# Antibody Fv design against a Persephonella SnoaL-like protein

The target was a SnoaL-like domain-containing protein from Persephonella, and the sequence used may represent a single domain of it. The site spanned helices, strands and loops, with hydrophobic side chains lying among charged ones.

Target sequence: MEDYYSFVKEWIISWNTREIEKIISHYSDEVEISSPMIKKVGFSENGLLKGKENVKNYWKSALKRFPDLYFELIDYTVGENCVTVFYISVADLLAMETLWFDSEGKIKKVNVCYRPI

The binder was an antibody Fv made of heavy-chain (HC) and light-chain (LC) variable domains.

Starting design: VH: EVQLVESGPSLVKPSQTLSLTCSVTGDSITNGYWNWIRKFPGNKLEFMGYISLNGRTLYKPSLKSRISITRDTSKNQYFLQLNSVTAEDTATYYCARNLRLSEFDFLIVVYWGQGTSVTVSS VL: DIQMTQTTSSLSASLGDGITISCRASQDINKFLNWYQQKPDGTVKLLIYYASNLYSGVPSRFSGSGSGTDYSLTISNLEQEDIATYFCQQDYIGMVTFGGGTKLEIK

Here is the predicted structure of the unmutated complex.
């Protein structure tokens, strides 16, 4: 990943425009996502979701759940082949979301942490 | 404690605009979700729409062409405008507020106003 | 949108009885189901959220259950103050919808 800033901005824009194909295009076919919200809304028992099609279905559900979705970018930090995005998510949640990249620059792994603001 | 009070006319003529005000005390309307819900004769409840923490709105699709929900944060009030009303808009109108009841239960409509009865008639 | 069906529009019961009110969703709503009480004077109160969680201050004789598409509100030891109309409501999606209501009368 050569320009994390540009990636994060485009990733946020894809969510705020609610363009599911553009959102999912950031992700590898073998992506794994961990989130307490996945468990809460019943997409898995342990909060882990694997594979691009399962993840796409979860995000279609999330867009329906929050028809007024808007992410407010706060900041980001950079790690080894990863970025952690800090943003105000839906419903007064602060989100810290770490995105790990594969060799093609696609997101292969995600972990999402939340707290109320 | 959050309190919501509806105010506005009790009688509106067909084709006019119904305008209602919800006055809020006990919290800022810049936080959370602020709803308009109505109850028809016969007790059917209908969600009409909300205005959320960043001023964004959601409207029931069948109402979208004639509904507007706005706010005045300096007065801690939010508003319903419903254009081109007919007799089918006769209802009791409630303002209502979502509350977080747990870490991930934050879409729960908890606080309701007392409701205001509106009749649409010539 | 998600349609919520309460097939029983009214019930009559005696003081001290137990009753169950049913609610069905047109799709799986994964326990995102709330129950409301509307008193004859129009006052609306939350009873149950997330299918089975009792809201603060609600008497323990109220309980909720269900999953998937099928949900129930149970009221035990009916009291005069329970005369009301009871509504289920899904909040699985932001376009929330209500059931048609079940009116409870005490005979």
């Amino acid at each position: 990943m050569e320009d994390y800033y540009s990636f994060v901005k485009e990733w946020i824009i894809s969510w705020n425009t609610r363009e599911i194909e553009k959102i999912i295009s950031h992700y590898s076919d073998e992506v794994e996502i961990s989130s307490p919200m996945i468990k809460k809304v019943g997409f898995s028992e342990n909060g882990l979701l694997k594979g691009k099609e399962n993840v796409k279905n979860y995000w279609k559900s999330a867009l329906k759940r929050f028809p007024d979705l808007y992410f407010e970018l706060i900041d980001y930090t950079v790690g080894e082949n990863c970025v952690t995005v800090f943003y105000i998510s839906v419903a007064d949640l602060l989100a810290m979301e770490t995105l790990w990249f594969d060799s093609e620059g696609k997101i292969k792994k995600v972990n999402v942490c939340y707290r109320p603001i | 404690e959050v309190q919501l009070v509806e105010s506005g006319p009790s009688l509106v003529k067909p084709s006019q605009t119904l305008s209602l005000t919800c006055s809020v005390t006990g919290d800022s309307i810049t936080n959370g979700y602020w709803n308009w819900i109505r109850k028809f004769p016969g007790n059917k409840l209908e969600f009409m729409g909300y205005i959320s923490l960043n001023g964004r709105t959601l409207y029931k699709p069948s109402l979208k062409s004639r509904i507007s929900i706005t706010r005045d944060t300096s007065k801690n009030q939010y508003f319903l405008q419903l254009n081109s009303v007919t007799a089918e808009d006769t209802a009791t109108y409630y303002c209502a507020r979502n509350l977080r009841l747990s870490e991930f239960d934050f879409l729960i409509v908890v606080y309701w106003g007392q409701g205001t009865s509106v009749t649409v008639s010539s | 949108d998600i349609q919520m069906t309460q097939t029983t529009s009214s019930l009559s019961a005696s003081l001290g009885d137990g009753i169950t009110i049913s609610c069905r969703a047109s799709q799986d709503i994964n326990k995102f189901l709330n129950w409301y009480q509307q008193k004859p004077d129009g006052t609306v109160k939350l009873l149950i959220y997330y299918a089975s969680n009792l809201y603060s201050g609600v008497p323990s004789r109220f309980s909720g259950s269900g999953s998937g598409t099928d949900y129930s509100l149970t009221i035990s030891n009916l009291e005069q103050e329970d005369i009301a109309t009871y509504f289920c409501q899904q909040d699985y999606i932001g376009m929330v919808t209500f059931g048609g209501g079940t009116k409870l009368e005490i005979k």

All structures and outcomes described here came from computation, and no statement about binding rests on an experiment. Residues are numbered sequentially along each chain, without an antibody numbering scheme. Binder residues carry an HC or LC label. A script chose the edits and applied them to the best design so far, called the baseline.

In the starting model, CDR-H3 lay against target Pro36, Met37, Lys40 and nearby hydrophobic residues. CDR-H2 met the target loop containing Pro67, Asp68 and Tyr70, while the LC loops reached target Lys40, Val41, Lys64 and Arg65.

## The HC loops around target Asp68 and Lys40

In trial 1, HC Leu53→Gly underperformed the starting design in silico. The leucine, in CDR-H2, had only grazed target Asp92, and the glycine made no consistent contact. HC Tyr50 gained a hydrogen bond to the backbone of target Ile117. These contacts explain the loss poorly, although glycine's extra backbone freedom may have loosened the loop.

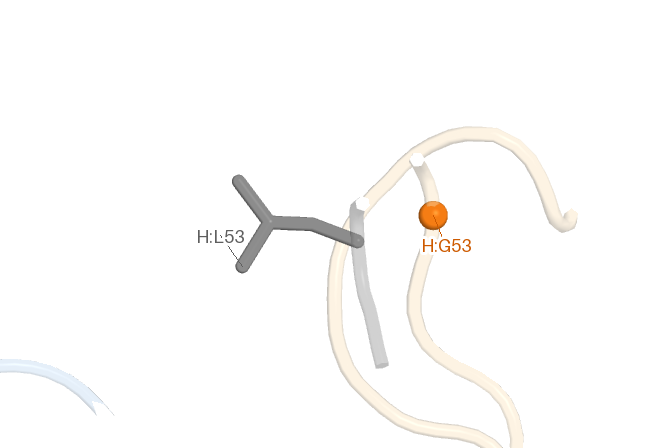
HC Leu53→Gly, with the old binder overlaid on the new pose; close-ups show the old side chain in gray, the new in orange and target residues in blue, though none was near enough to draw here. Only one of the repeated predictions is pictured each time, with dashes for its possible hydrogen bonds; the discussion ignores those that don't recur across predictions.

Trial 2 introduced HC Arg56→Ser, which underperformed by a wide margin. This CDR-H2 arginine had hydrogen-bonded to the backbone of target Asp68 and rested against target Tyr70. With serine, the Fv could not be placed reliably on the target. Arginine offers both a long surface to lay against an aromatic ring and a hydrogen-bonding tip, and serine was probably too short to supply either contact.

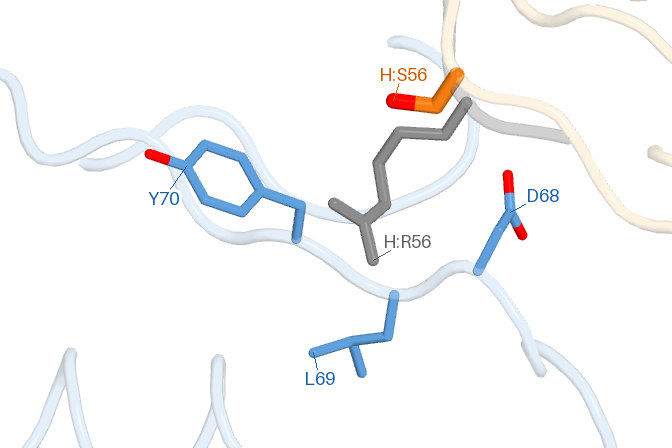
HC Arg56→Ser, overlaid on the earlier pose, with target Asp68, Leu69 and Tyr70.

HC Asp105→Trp, in trial 3, heavily underperformed the baseline in silico. The aspartate had formed a salt bridge from CDR-H3 to target Lys40, whereas the variant had no dependable predicted arrangement. Tryptophan removed the complementary charge and added a bulky ring, and either change could have been responsible.

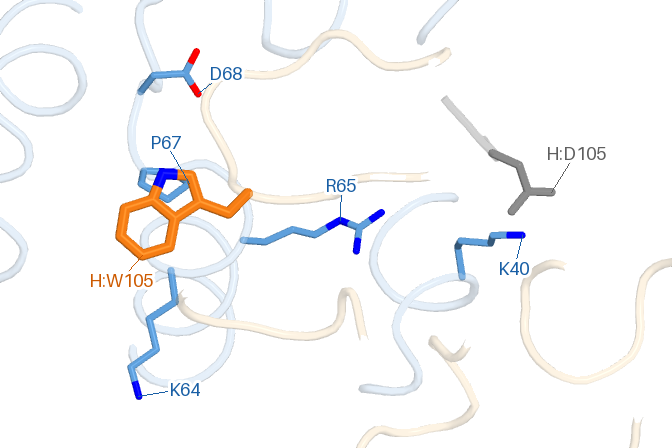
HC Asp105→Trp, overlaid on the earlier pose, with target Lys40, Lys64, Arg65, Pro67 and Asp68.

Trial 4 combined HC Tyr33→Pro/HC Ser52→Asp/LC Gly94→Glu and underperformed severely. In the baseline, HC Tyr33 of CDR-H1 lay against target Ala91, and HC Ser52 of CDR-H2 brushed target Asp68. LC Gly94 of CDR-L3 shared a backbone-to-backbone hydrogen bond with target Arg65.

The variant's placement was too uncertain to read new contacts. Proline could have distorted its loop, aspartate could have repelled target Asp68, and glutamate could have crowded the close backbone approach, but the trial did not separate these possibilities. The starting design remained the baseline.

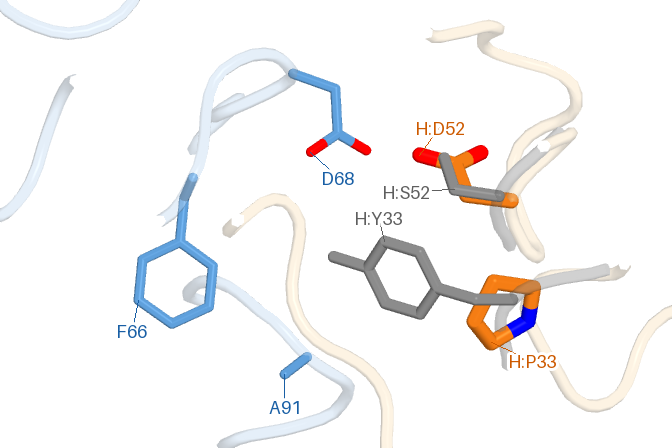
HC Tyr33→Pro/HC Ser52→Asp, overlaid on the earlier pose, with target Phe66, Asp68 and Ala91.

## The LC loops and neighbouring aromatic residues

With LC Ile93→Thr, trial 5 outperformed the baseline in silico. The CDR-L3 isoleucine had leaned on target Lys64, while threonine made only light contact with target Lys64 and Arg65. HC Phe104 also lost its contact with target Tyr114, so added packing did not explain the gain. A smaller, polar side chain may simply have suited these charged neighbours better. The edit was carried forward.

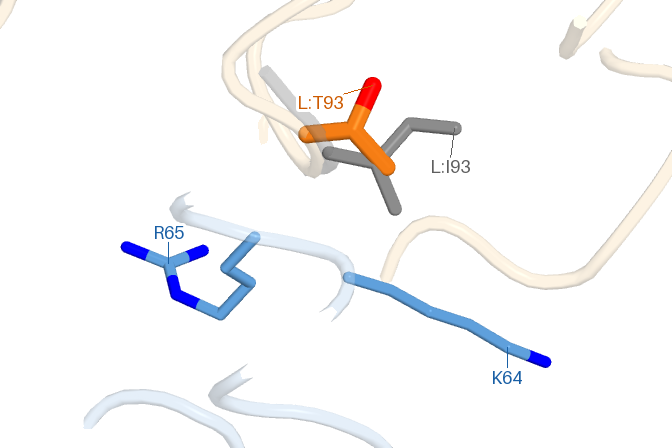
LC Ile93→Thr beside target Lys64 and Arg65.

Trial 6 made three aromatic exchanges, HC Tyr33→Phe/LC Phe32→Tyr/LC Tyr92→Phe, and greatly underperformed the new baseline. HC Phe33 still touched target Ala91 but lacked the tyrosine's hydrogen bond to that residue's backbone. In CDR-L1, LC Tyr32 stayed against target Lys40 and bonded to its backbone, but lost contact with target Val41. LC Phe92 gave up a hydrogen bond to target Ser61 and lay against target Arg65.

Elsewhere, HC Phe106 lost contact with target Met37 and Leu93, as did HC Leu107 with target Phe66. New contacts from HC Leu53, HC Arg56 and HC Arg100 did not compensate. The lost tyrosine bonds and thinner hydrophobic packing were plausible causes, though no single edit could be blamed.

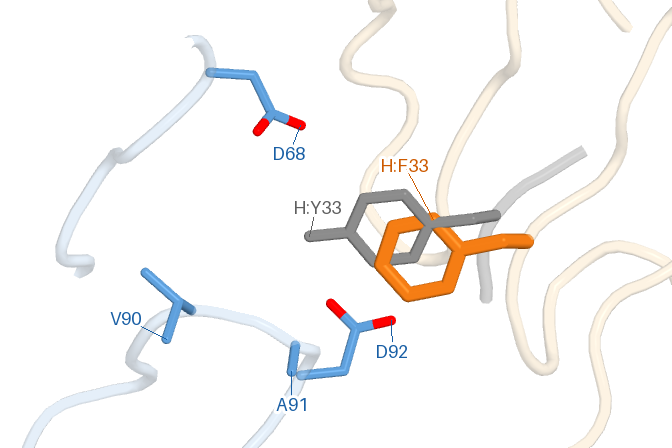
HC Tyr33→Phe with target Asp68, Val90, Ala91 and Asp92.

LC Asp91→Tyr performed about level with the baseline in trial 7. Neither residue at this CDR-L3 position held a consistent contact with the target, which may be why so large a chemical change was tolerated. Some HC contacts shifted: for example, HC Arg100 gained a bond to the backbone of target Ala91, while HC Leu107 left target Phe66. The edit was not kept.

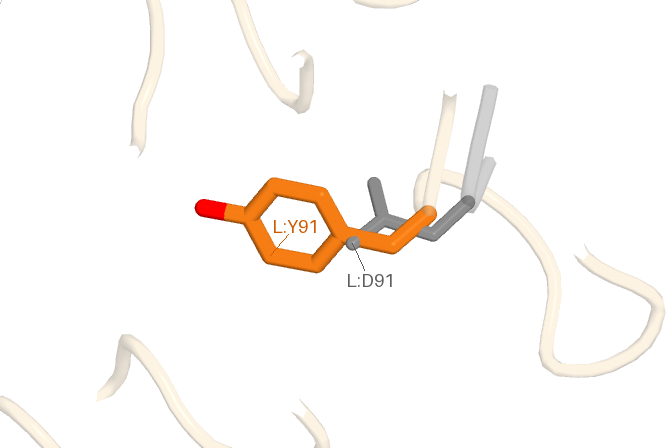
LC Asp91→Tyr, with no target residue near enough to draw.

In trial 8, LC Asn30→Gly roughly matched the baseline in silico. The CDR-L1 asparagine had hydrogen-bonded to the backbones of target Lys40 and Val41, which glycine only skimmed. Those bonds apparently added little net benefit, as can happen when water would satisfy the same groups. The baseline retained asparagine.

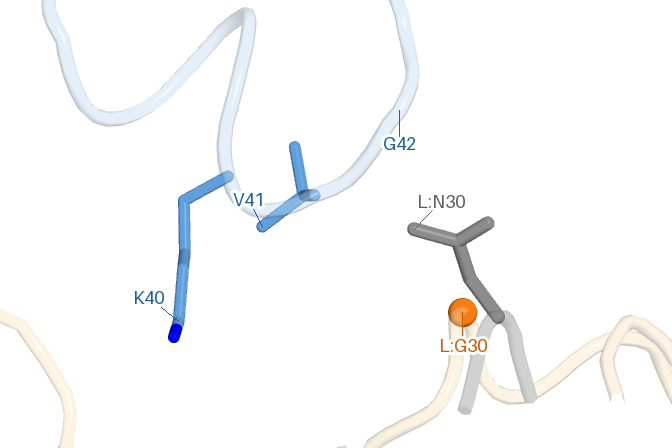
LC Asn30→Gly beside target Lys40, Val41 and Gly42.

## CDR-H3 at target Met37 and CDR-L3 at target Arg65

Trial 9 tested HC Phe104→Leu, and the variant outperformed the baseline in silico. Phenylalanine had contacted target Pro36, Met37 and Lys40. Leucine kept the first two and reached target Tyr114 in place of the lysine. Its smaller, branched side chain may have fitted this hydrophobic patch better than a flat ring.

The surroundings adjusted too. HC Arg100 gained hydrogen bonds to the backbones of target Ala91 and Asp92, and HC Leu53 met target Ile88, while HC Phe106, HC Leu107 and LC Tyr50 each lost some packing. HC Leu104 joined LC Thr93 in the baseline.

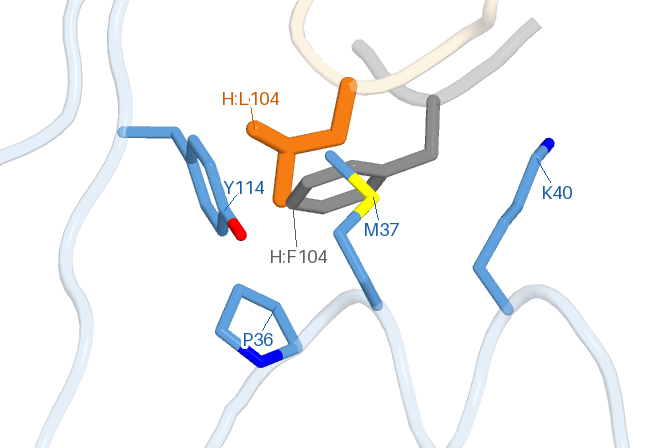
HC Phe104→Leu among target Pro36, Met37, Lys40 and Tyr114.

LC Gly94→Ser, in trial 10, came out on a par with the baseline. Serine preserved the backbone hydrogen bond with target Arg65 and added contact with target Phe66. Other changes were mixed: CDR-H3 gained some packing and lost some, and HC Arg100 and LC Asn30 lost bonds to the backbones of target Asp92 and Val41, respectively. There seemed to be room for a small side chain but no clear advantage, and glycine stayed.

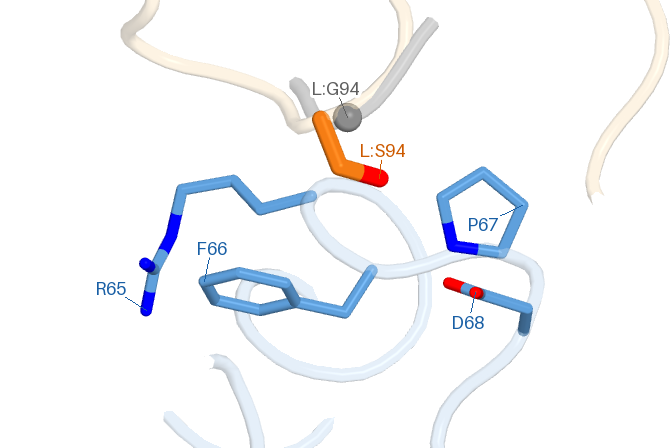
LC Gly94→Ser with target Arg65, Phe66, Pro67 and Asp68.

In trial 11, HC Leu104→Gln underperformed sharply in silico. Leucine's contacts with target Pro36, Met37 and Tyr114 disappeared, leaving glutamine with only a glancing touch on target Lys40. The two side chains are broadly similar in size, so polarity was the likelier problem. An amide is costly to bury against a surface that offers it few hydrogen-bond partners.

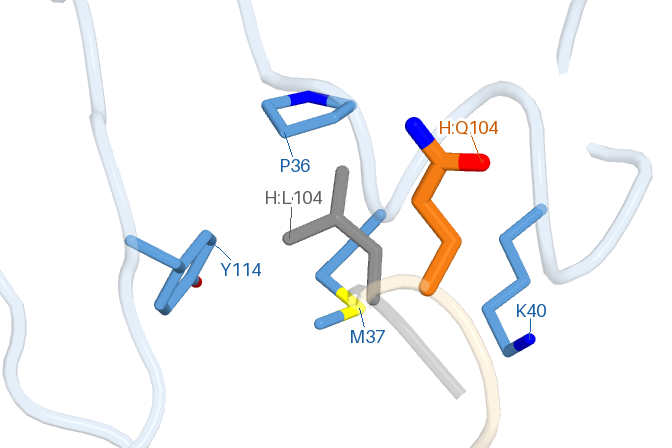
HC Leu104→Gln with target Pro36, Met37, Lys40 and Tyr114.

Trial 12, HC Leu104→Lys, also underperformed by a large margin. Where leucine had settled against the hydrophobic patch, lysine gave no trustworthy model of the complex. A positive charge was probably unwelcome on that nonpolar surface, especially near target Lys40. Leucine remained in the baseline.

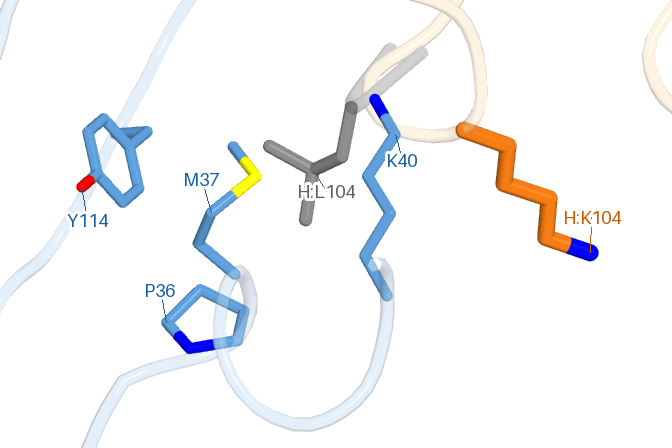
HC Leu104→Lys with target Pro36, Met37, Lys40 and Tyr114.

## CDR-H2 and the other loops surrounding CDR-H3

The combination HC Leu53→Ser/HC Asn54→Arg/LC Met95→Leu outperformed the baseline in silico in trial 13. At HC position 53, packing against target Ile88 gave way to a hydrogen bond with target Asp92. At HC position 54, a hydrogen bond with target Glu72 became a salt bridge. In CDR-L3, LC Leu95 rested on target Pro67, where methionine had made no lasting contact. The backbone of HC Gly32 lost a bond to target Asp92.

A hydroxyl and a positive charge plausibly suited this acidic part of the target. Serine also offered a side-chain hydrogen bond that the glycine of trial 1 could not. None of the edits was tested alone, so the credit belonged to the set, and all three were carried forward.

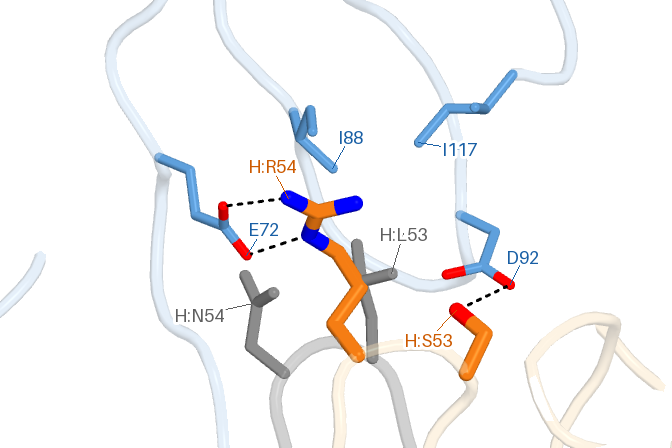
HC Leu53→Ser/HC Asn54→Arg with target Glu72, Ile88, Asp92 and Ile117.

Trial 14 introduced LC Tyr50→Phe and left performance essentially unchanged. The CDR-L2 tyrosine had hydrogen-bonded to the backbone of target Lys40, and phenylalanine lay against the same residue instead. The hydroxyl appeared dispensable when the ring remained, but the edit was not adopted.

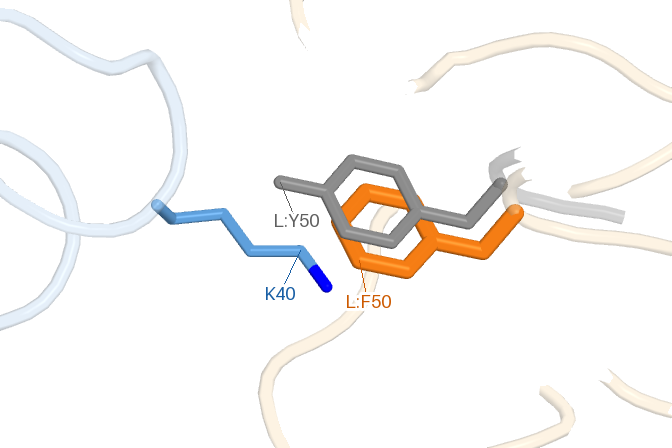
LC Tyr50→Phe beside target Lys40.

HC Ile29→Val, in trial 15, neither outperformed nor underperformed the baseline appreciably. This CDR-H1 position had no persistent target contact with either residue, so trimming it probably left the binding surface much as it was. Isoleucine was retained.

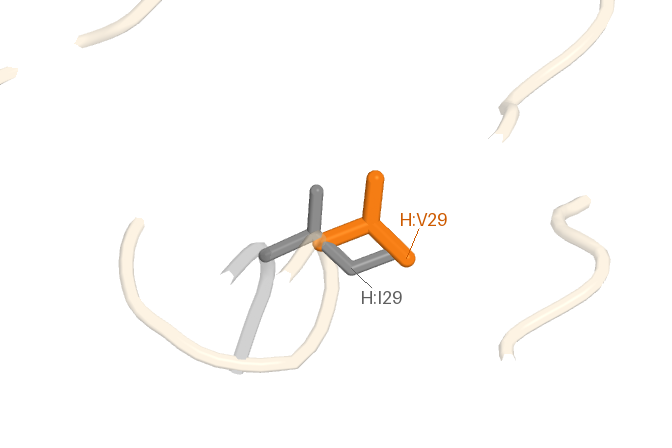
HC Ile29→Val, with no target residue near enough to draw.

In trial 16, LC Gly94→Lys strongly underperformed in silico. The backbone hydrogen bond with target Arg65 was lost, and the Fv adopted a different pose in which the lysine touched target Tyr5, outside the original site. Since serine had been tolerated, the likely difficulty was lysine's length, its positive charge near target Lys64 and Arg65, or both. The glutamate of trial 4 was consistent with a size limit, although other edits had accompanied it. The baseline kept glycine.

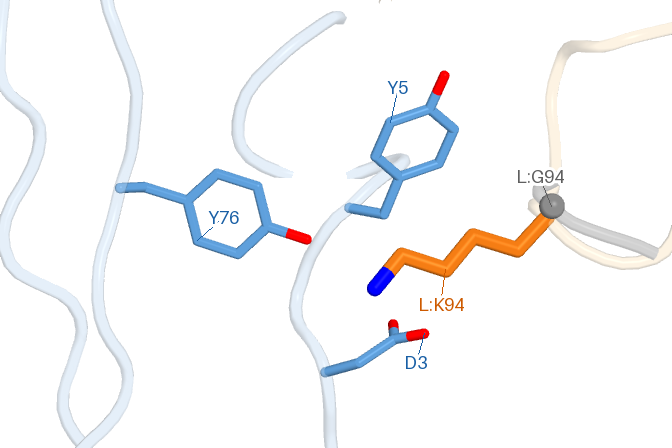
LC Gly94→Lys, with the old binder overlaid on the new pose, beside target Asp3, Tyr5 and Tyr76.

Trial 17 tested HC Gly32→Gln, which performed much like the baseline. Both residues made only marginal contact from CDR-H1 to target Asp92, so the longer side chain found no new partner. HC Tyr33 and LC Asn30 lost hydrogen bonds to the backbones of target Ala91 and Val41, respectively, at little apparent cost. The edit was not kept.

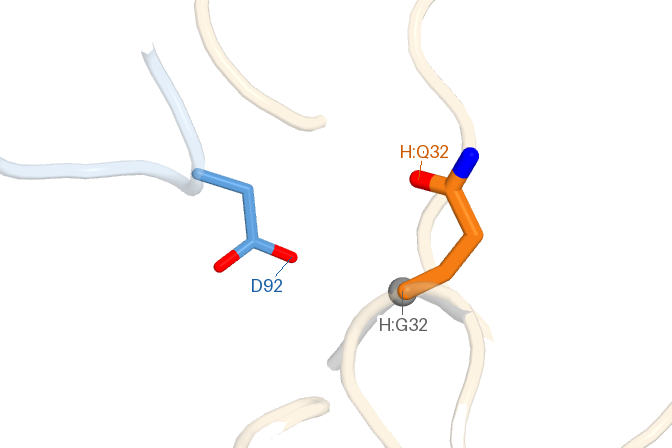
HC Gly32→Gln beside target Asp92.

## The interface as a whole

The best design was the one from trial 13, carrying HC Leu53→Ser/HC Asn54→Arg/HC Phe104→Leu/LC Ile93→Thr/LC Met95→Leu. It far outperformed the starting design in silico, and its interface was predicted with confidence.

Final design: VH: EVQLVESGPSLVKPSQTLSLTCSVTGDSITNGYWNWIRKFPGNKLEFMGYISSRGRTLYKPSLKSRISITRDTSKNQYFLQLNSVTAEDTATYYCARNLRLSELDFLIVVYWGQGTSVTVSS VL: DIQMTQTTSSLSASLGDGITISCRASQDINKFLNWYQQKPDGTVKLLIYYASNLYSGVPSRFSGSGSGTDYSLTISNLEQEDIATYFCQQDYTGLVTFGGGTKLEIK

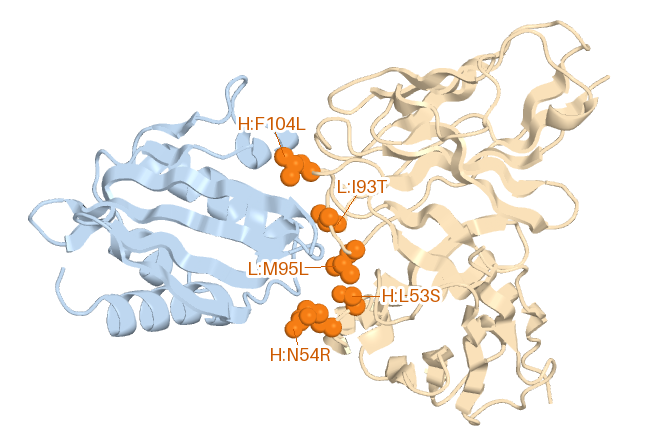
The final complex, with the target in pale blue, the binder in pale orange and side chains that differ from the start as orange spheres.

The predictions favored a hydrophobic CDR-H3 centre with complementary charges around it. At HC position 104, facing target Pro36, Met37 and Tyr114, leucine did better than phenylalanine and far better than glutamine or lysine. HC Phe106, never edited, covered target Met37, Val41, Phe66, Ala91 and Leu93. The models also favored keeping an acidic HC Asp105 opposite target Lys40 and the long HC Arg56 against target Tyr70, though only one replacement was tried for each.

Around that centre, predicted binding improved with a small hydrogen-bond donor at HC 53 for target Asp92, a positive residue at HC 54 for target Glu72 and leucine at LC 95 for target Pro67, taken as a set. Near target Lys64 and Arg65, the models preferred threonine to isoleucine at LC 93, and glycine or serine at LC 94. They were largely indifferent to the single edits tried at HC 29 and 32 and at LC 30, 50 and 91.

The predictions argued against polar or charged residues at HC 104, long charged residues at LC 94, glycine at HC 53, serine at HC 56 and tryptophan at HC 105. They also favored leaving HC Tyr33, LC Phe32 and LC Tyr92 intact as a group, since even conservative exchanges there were costly when made together.